# Fitting a nanobody to a helical surface

How do you cover a patch of oily side chains when charged ones lie right beside it? Burying hydrocarbon is favorable, but pulling water off a charge is costly unless a partner replaces it. That is the problem on this largely helical site, where isoleucine, leucine and alanine sit among glutamate, lysine and histidine. The target is a flavin reductase like domain-containing protein from Rhodocyclales.

Target sequence: MLSQTDFIGCSSLYECEVEAIAEHEHVPMSVAVVIGENLLTTQDGVLCLHKMVIEDIEHAIESHDHDKALRFAETYKFVSERHPLKPGSQSRH

Starting nanobody: QVQLQESGGGLVQPGGSLRLSCAASGTISSISSRGWYRQAPGKERELVASIISLGFIFYAESVEGRFTISRDNVKNTLYLQMNSLKPEDTAMYYCRDHFSRSWGQGTQVTVSS

Folding the sequences together gives this model.
Amino acid sequence: MLSQTDFIGCSSLYECEVEAIAEHEHVPMSVAVVIGENLLTTQDGVLCLHKMVIEDIEHAIESHDHDKALRFAETYKFVSERHPLKPGSQSRH
Amino acid sequence: QVQLQESGGGLVQPGGSLRLSCAASGTISSISSRGWYRQAPGKERELVASIISLGFIFYAESVEGRFTISRDNVKNTLYLQMNSLKPEDTAMYYCRDHFSRSWGQGTQVTVSS
């Protein structure tokens, strides 16, 4: 079904998306790539990716790091365009 | 391709208030981040306040509690309400659209008796 948003493979990840995952999970970029690839295979995973980037923005603001907050804001714009949420999708993680 | 125009600067006494406006036009993203920066003579341009994606707000520590950033999405206008102004707030104030990296021409704020 095309209504499923199962995204495939490492070719769907940009470095900025991997950076956001690595920051959120406190893991190396190589581990973050694997996490991101797995997240993109399901709608719940895509919702979790959105939440991770939003939480990265929030944490950067709490840490008074405006440059980092802007980088993740640009990442979120990119994530929302490439991996849009379906109406009613929710992350339970 | 965002054009920015600041207004509202002027001369004010210490303790006074000013409200800056920054009107945006051109290609405007629905998810946008904009901010106010300032540059005093002989100093580097510094961040004052930002509205970041989804409405997150950032203030420089030197202005927190005195300045309030806001926006009107219908008019595509960013505001900076500046209260309790001090001589050290004297600077040229610039609006920036963070994603397009566009700058306005600036508006001068001078705080002096």

Every structure and change in binding here is computed by a model, not measured. Numbering runs sequentially along each chain, without an antibody scheme.

At the start, the binder's CDR2 loop covers target I54, I57, E58, I61, H64, H66, L70 and Y76. Its CDR3 meets target L70, A73, E74 and K77, with a salt bridge from binder R101 to E74. Each new design edits the working design, the best so far, and is compared with it.

## F to Y at position 99

Judge this variant: does binding drop? Yes, it is predicted to drop sharply. In CDR3, F99 rests against target A73, E74 and K77. Tyrosine keeps only K77, and the binder's R101 salt bridge breaks, suggesting that the added hydroxyl fits poorly.

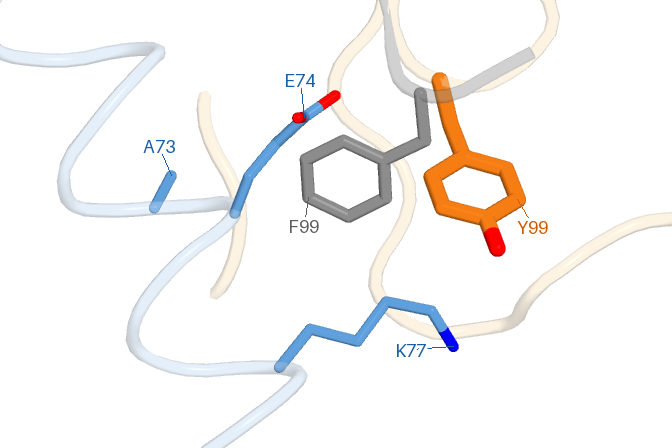
F to Y at position 99, with the old side chain gray, the new one orange and target A73, E74 and K77 blue. Throughout, dashed lines are the polar contacts of just the one model drawn; a bond that most other predictions lack is treated as absent in the text.

## F to L at position 58

Any binding benefit from leucine here? None; it is a predicted liability. The CDR2 ring lies against target H64 and H66, whereas leucine reaches I61, H66, A69 and L70. Despite new contacts nearby, binder S50 loses its hydrogen bond to H66. A flat ring may suit the histidines better.

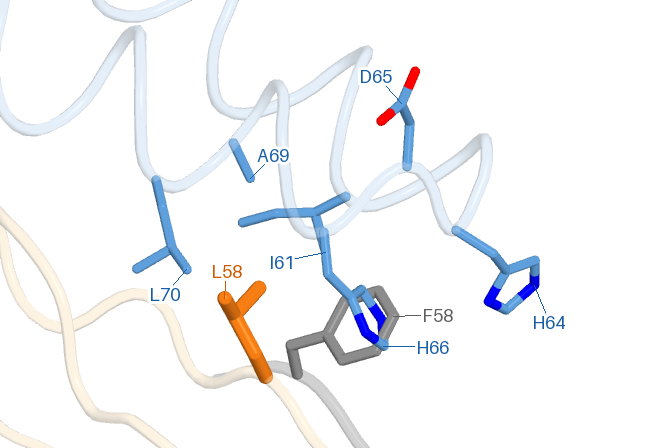
F to L at position 58, near target I61, H64, H66 and L70.

## F to W at position 99

Is binding impaired by tryptophan? Yes, severely, in the prediction. It retains target E74 and K77 but gives up A73, and the salt bridge goes again. As with tyrosine, enlarging this side chain seems to disturb the fit.

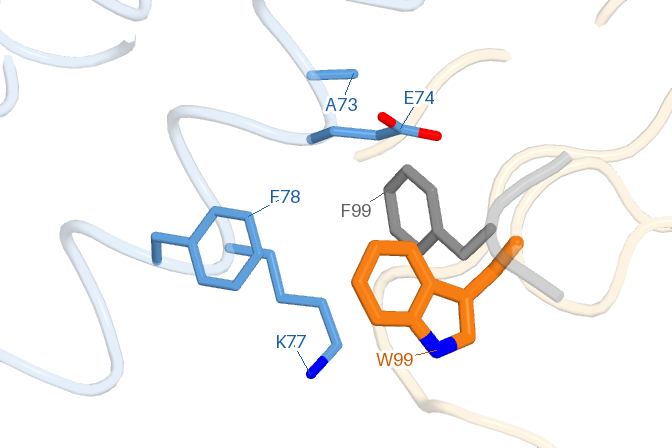
F to W at position 99, beside target A73, E74 and K77.

## H to I at position 98

Does isoleucine make binding worse or better? Much worse, the model suggests. Both residues touch target L70, but neighboring binder F99 loses target K77 and the salt bridge disappears. Swapping a ring for a branched chain may unsettle CDR3.

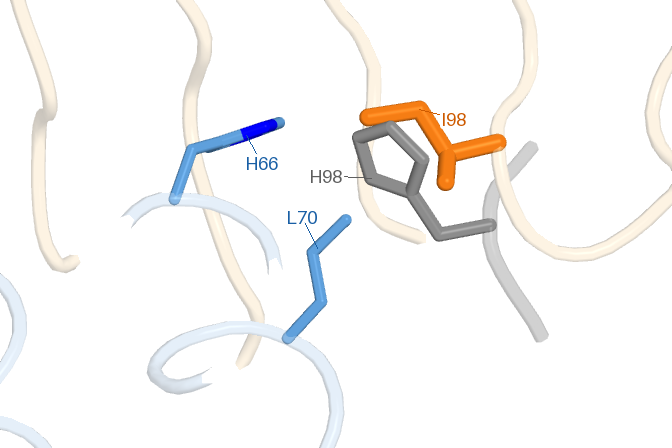
H to I at position 98, with target H66 and L70.

## I to S at position 31

Does binding fall with serine in CDR1? Yes, computed binding falls. Isoleucine only grazes target K77 and S80, and serine just K77, yet binder F99 loses all three of its partners. The larger residue may help seat the loops.

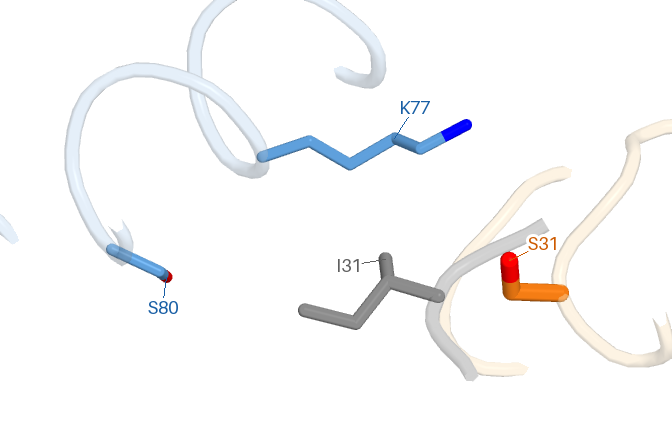
I to S at position 31, near target K77 and S80.

## F to S at position 99

Is anything gained by a small side chain here? No, binding is predicted to weaken. Serine makes no lasting contact with the target, and the salt bridge is lost. The penalty is milder than with tyrosine or tryptophan, so a gap may be easier to bear than excess bulk.

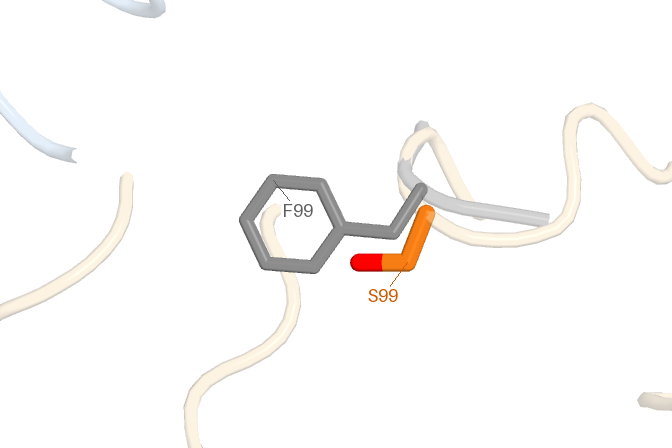
F to S at position 99, with the old binder overlaid on the new pose.

## H to Y at position 98

Does tyrosine impair binding? Not at all; predicted binding is enhanced. Histidine touches only target L70, while tyrosine also lies against H66 and hydrogen bonds to it. The longer ring seems to span an oily residue and a polar one. The R101 salt bridge vanishes here too, so it is evidently dispensable. This becomes the working design.

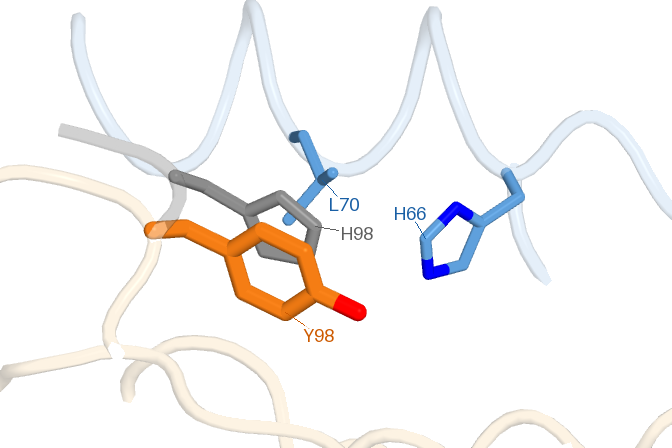
H to Y at position 98, with target H66 and L70.

## I to F at position 31, S to N at 33, I to L at 52, S to V at 53

Do these four edits make binding worse or better? Better, by the model's estimate. In CDR1, F31 trades target Y76 for S80 while keeping K77, and N33 packs against A73 and hydrogen bonds to E74. In CDR2, L52 adds target A73 to A69 and L70, and V53 settles against A73 and Y76.

Both serines had only brushed the target, so fuller coverage around its small A73 plausibly helps, though no single edit can take the credit. All four join Y98 in the working design.

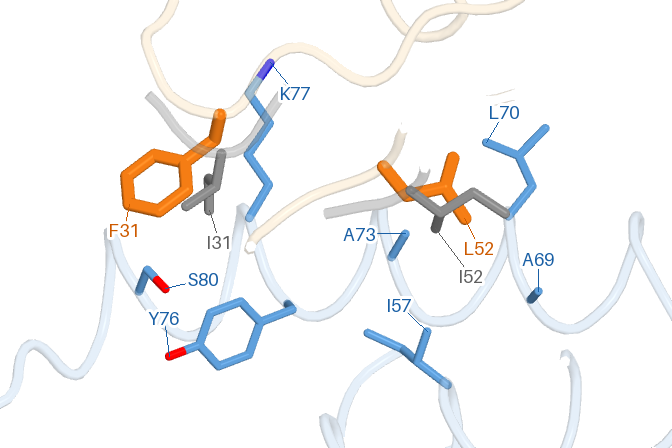
I to L at position 52 and I to F at 31, with target A69, L70, A73, K77 and S80.

## S to L at position 50, L to Q at 52, L to I at 54, Y to L at 98

Does binding drop with this set? Yes, steeply in the prediction, and no reliable pose emerges. The edits remove the hydroxyl that bonds to target H66, put a polar amide where leucine covered A69, L70 and A73, and take away the ring at binder 98. Their separate costs are unknown.

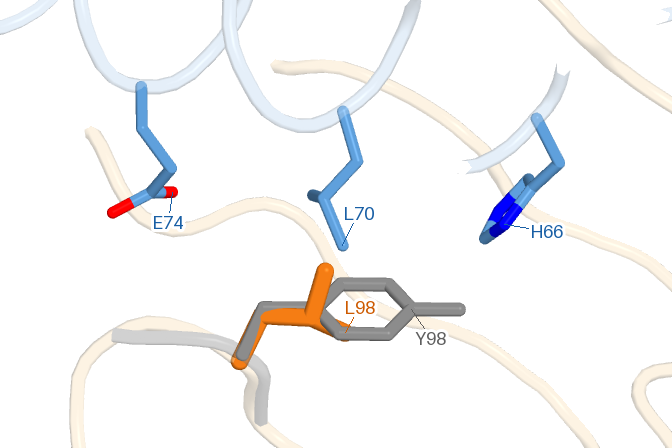
Y to L at position 98, overlaid on the earlier pose with target H66, L70 and E74.

## L to G at position 52

Any benefit from glycine? None; it is a major predicted liability, and the model cannot place the binder with confidence. Leucine covers target A69, L70 and A73, so removing it probably hollows out the middle of the interface.

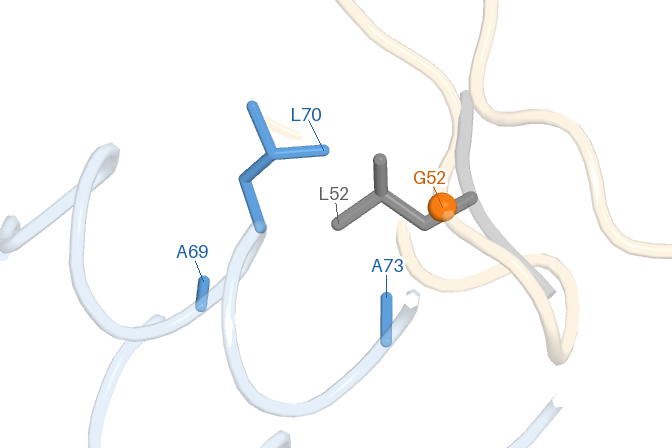
L to G at position 52, overlaid on the earlier pose with target A69, L70 and A73.

## L to F at position 52, I to V at 57, Y to R at 59, Y to Q at 98

Is binding impaired by this combination? Yes, heavily, as modelled. Binder F52 adds target I61 and H66, but the pose shifts and CDR1 loses its hold on target E74, K77 and S80. Binder Q98 lets go of H66, while 57 and 59 stay peripheral. More contacts at one position need not mean a better fit.

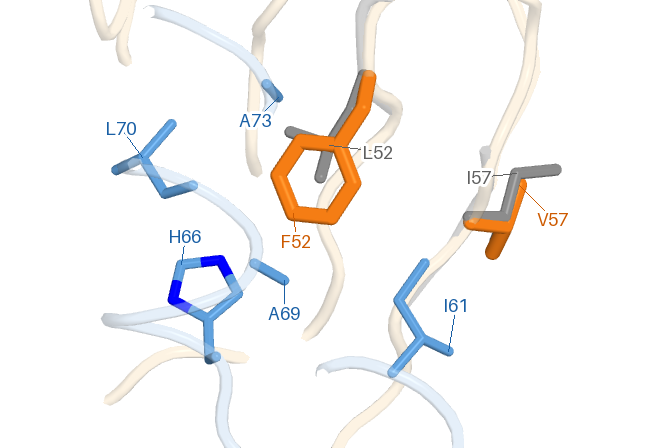
L to F at position 52 and I to V at 57, with target I61, H66, A69, L70 and A73.

## S to Y at position 29, F to M at 56, I to L at 57, F to L at 58

Worse or better with these four? Far worse is the prediction, with no dependable pose. Binder 29 and 57 hardly reach the target, so suspicion falls on the lost rings: F56 covers target I54, I57, E58 and I61, and leucine at binder 58 has already fared poorly alone.

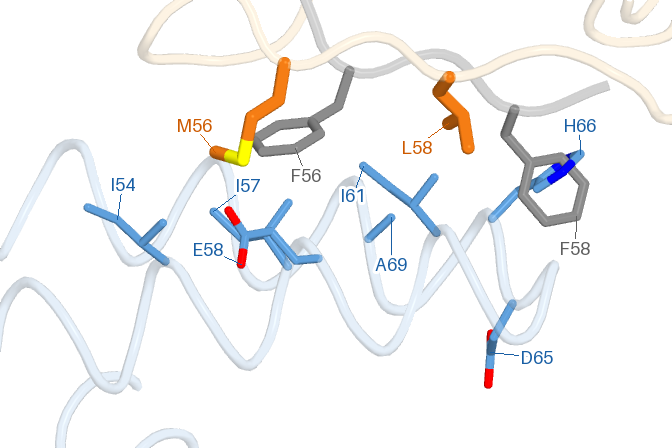
F to M at position 56 and F to L at 58, with target I54, I57, E58, I61 and H66.

## F to I at position 31, F to L at 56, Y to F at 98, F to H at 99

Judge this group: does binding drop? No, predicted binding holds about steady. Binder L56 loses target I54 and I61, but F98 still covers H66 and L70. Binder H99 hydrogen bonds to target E74, and the backbone of I31 to K77. Gains may offset losses, and the working design stays as it is.

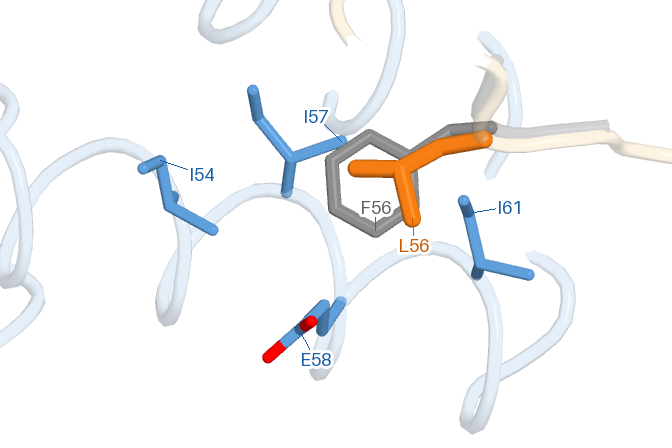
F to L at position 56, with target I54, I57, E58 and I61.

## S to E at position 29, S to H at 50, I to F at 57, F to Y at 58

Do these edits bring any benefit? No, they carry a large predicted cost. Binder Y58 gains a hydrogen bond to the backbone of target H64, but H50 touches L70 instead of bonding to H66, and binder N33 loses its bond to target E74. Positions 29 and 57 offer little contact. Crowding at 50 is one possible cause.

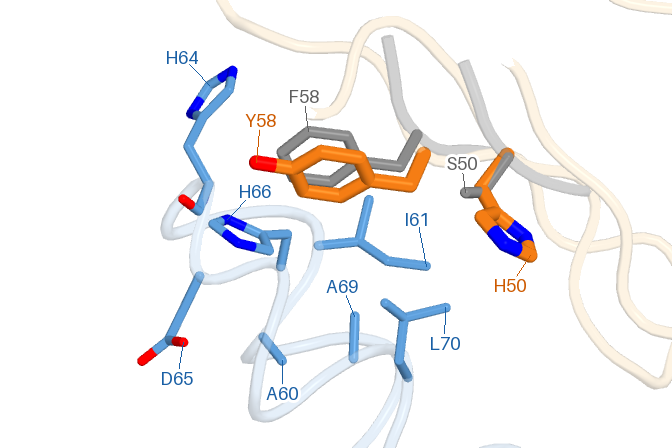
F to Y at position 58 and S to H at 50, with target I61, H64, H66 and L70.

## S to R at position 29, N to E at 33, L to F at 54, Y to W at 98

Does binding suffer here? Yes, greatly, in the model. Binder E33 loses the hydrogen bond to target E74, whose charge may repel it. Binder F54 leaves target I54 for K77, W98 keeps only L70, and R29 finds no steady partner. Any of these could contribute.

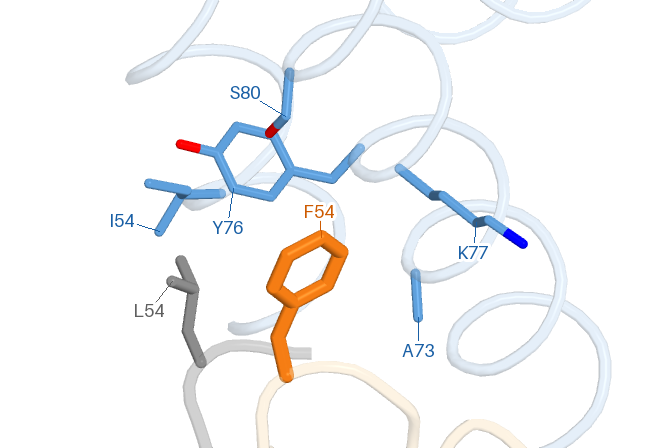
L to F at position 54, with target I54, Y76 and K77.

## L to H at position 54, F to Q at 56, Y to M at 59, Y to L at 98

Which way does binding move? Toward much weaker, the model predicts, and the pose is uncertain. Polar side chains replace the two that cover target I54, probably a poor exchange on an oily patch. The ring at binder 98 goes too, so the blame cannot be divided.

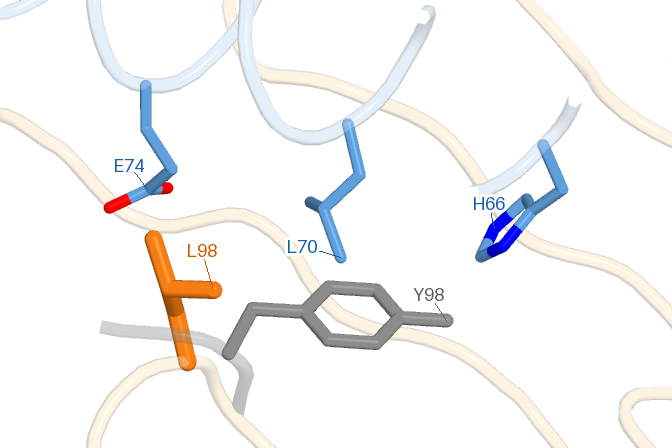
Y to L at position 98, overlaid on the earlier pose with target H66, L70 and E74.

## S to Y at position 50

Does binding drop with this larger hydroxyl bearer? Yes, the computed drop is large. Tyrosine still hydrogen bonds to target H66 and adds packing against it and I61, but binder Y98 loses H66. The two rings may compete for room.

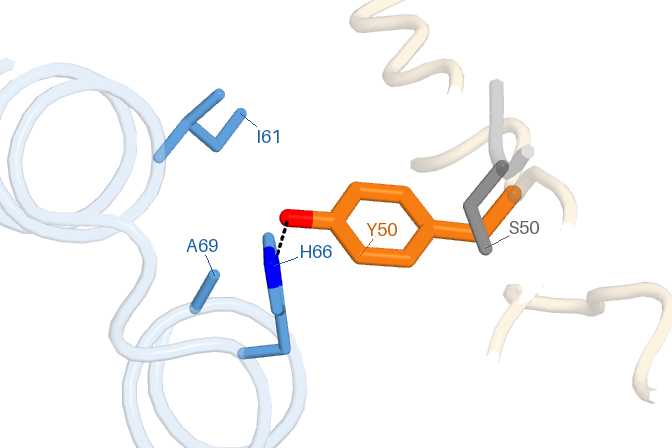
S to Y at position 50, with target I61, H66 and A69.

## L to V at position 52

Any benefit from valine? None; the predicted loss is severe. It keeps target A73 but no longer reaches A69 or L70. Being hydrophobic is apparently not enough without the length.

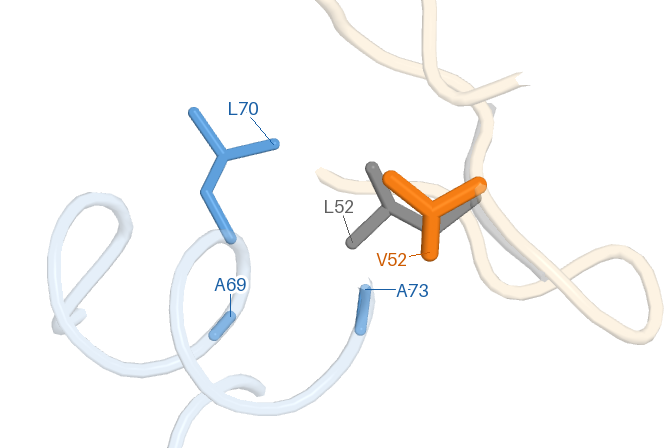
L to V at position 52, with target A69, L70 and A73.

## S to D at position 50, L to Y at 52, L to G at 54, F to G at 58

Is binding impaired by these CDR2 edits? Yes, predicted binding collapses, leaving no trustworthy pose. The glycines strip away side chains that cover target I54, Y76, H64 and H66, while charge and bulk arrive between them. The effects cannot be separated.

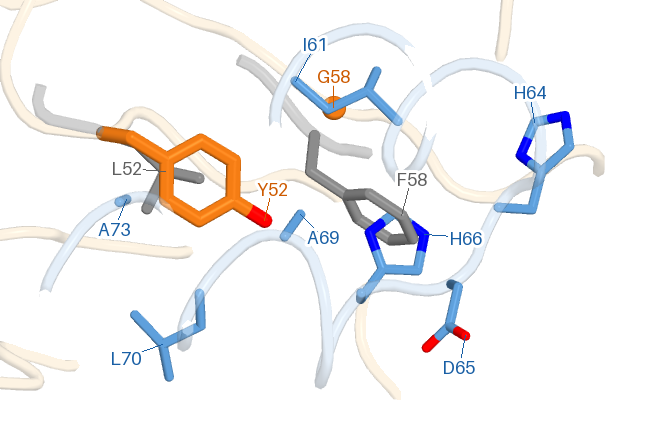
L to Y at position 52 and F to G at 58, with target H64, H66, A69, L70 and A73.

## What this target wants

The best design carries binder F31, N33, L52, V53 and Y98, and is predicted to bind far better than the start.

Its sequence: QVQLQESGGGLVQPGGSLRLSCAASGTISSFSNRGWYRQAPGKERELVASILVLGFIFYAESVEGRFTISRDNVKNTLYLQMNSLKPEDTAMYYCRDYFSRSWGQGTQVTVSS

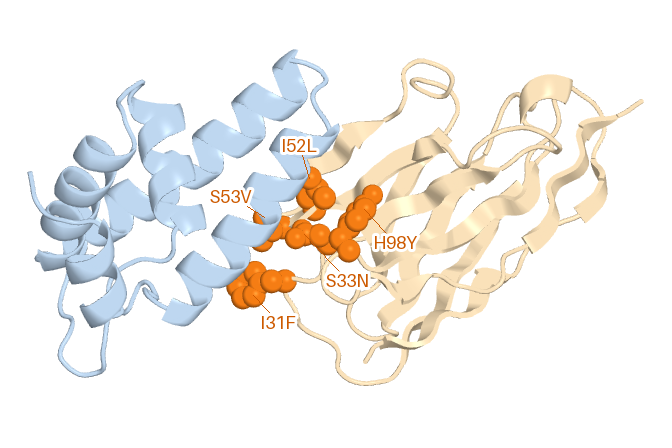
The final complex, with the target pale blue, the binder pale orange and the changed side chains as orange spheres.

The predictions favor a hydrophobic CDR2 core. Binder 52 needs about the reach of leucine to cover target A69, L70 and A73, with binder V53, L54 and F56 extending the cover toward target Y76, I54 and I61. Around target H66, they favor a small serine at binder 50, phenylalanine at 58 and tyrosine at 98, with framework L47 alongside.

Near target E74 and K77, they favor a substantial hydrophobic residue at binder 31, a neutral hydrogen bond donor at 33 and a ring no larger than phenylalanine at 99. Support for F31, N33 and V53 comes from a combined change, as does the apparent tolerance of L56, F98 and H99.

The modelled results argue against shortening binder 52, crowding 50, enlarging 99, or replacing the rings at 58 and 98 with aliphatic chains. A new contact is worth little if it dislodges its neighbors.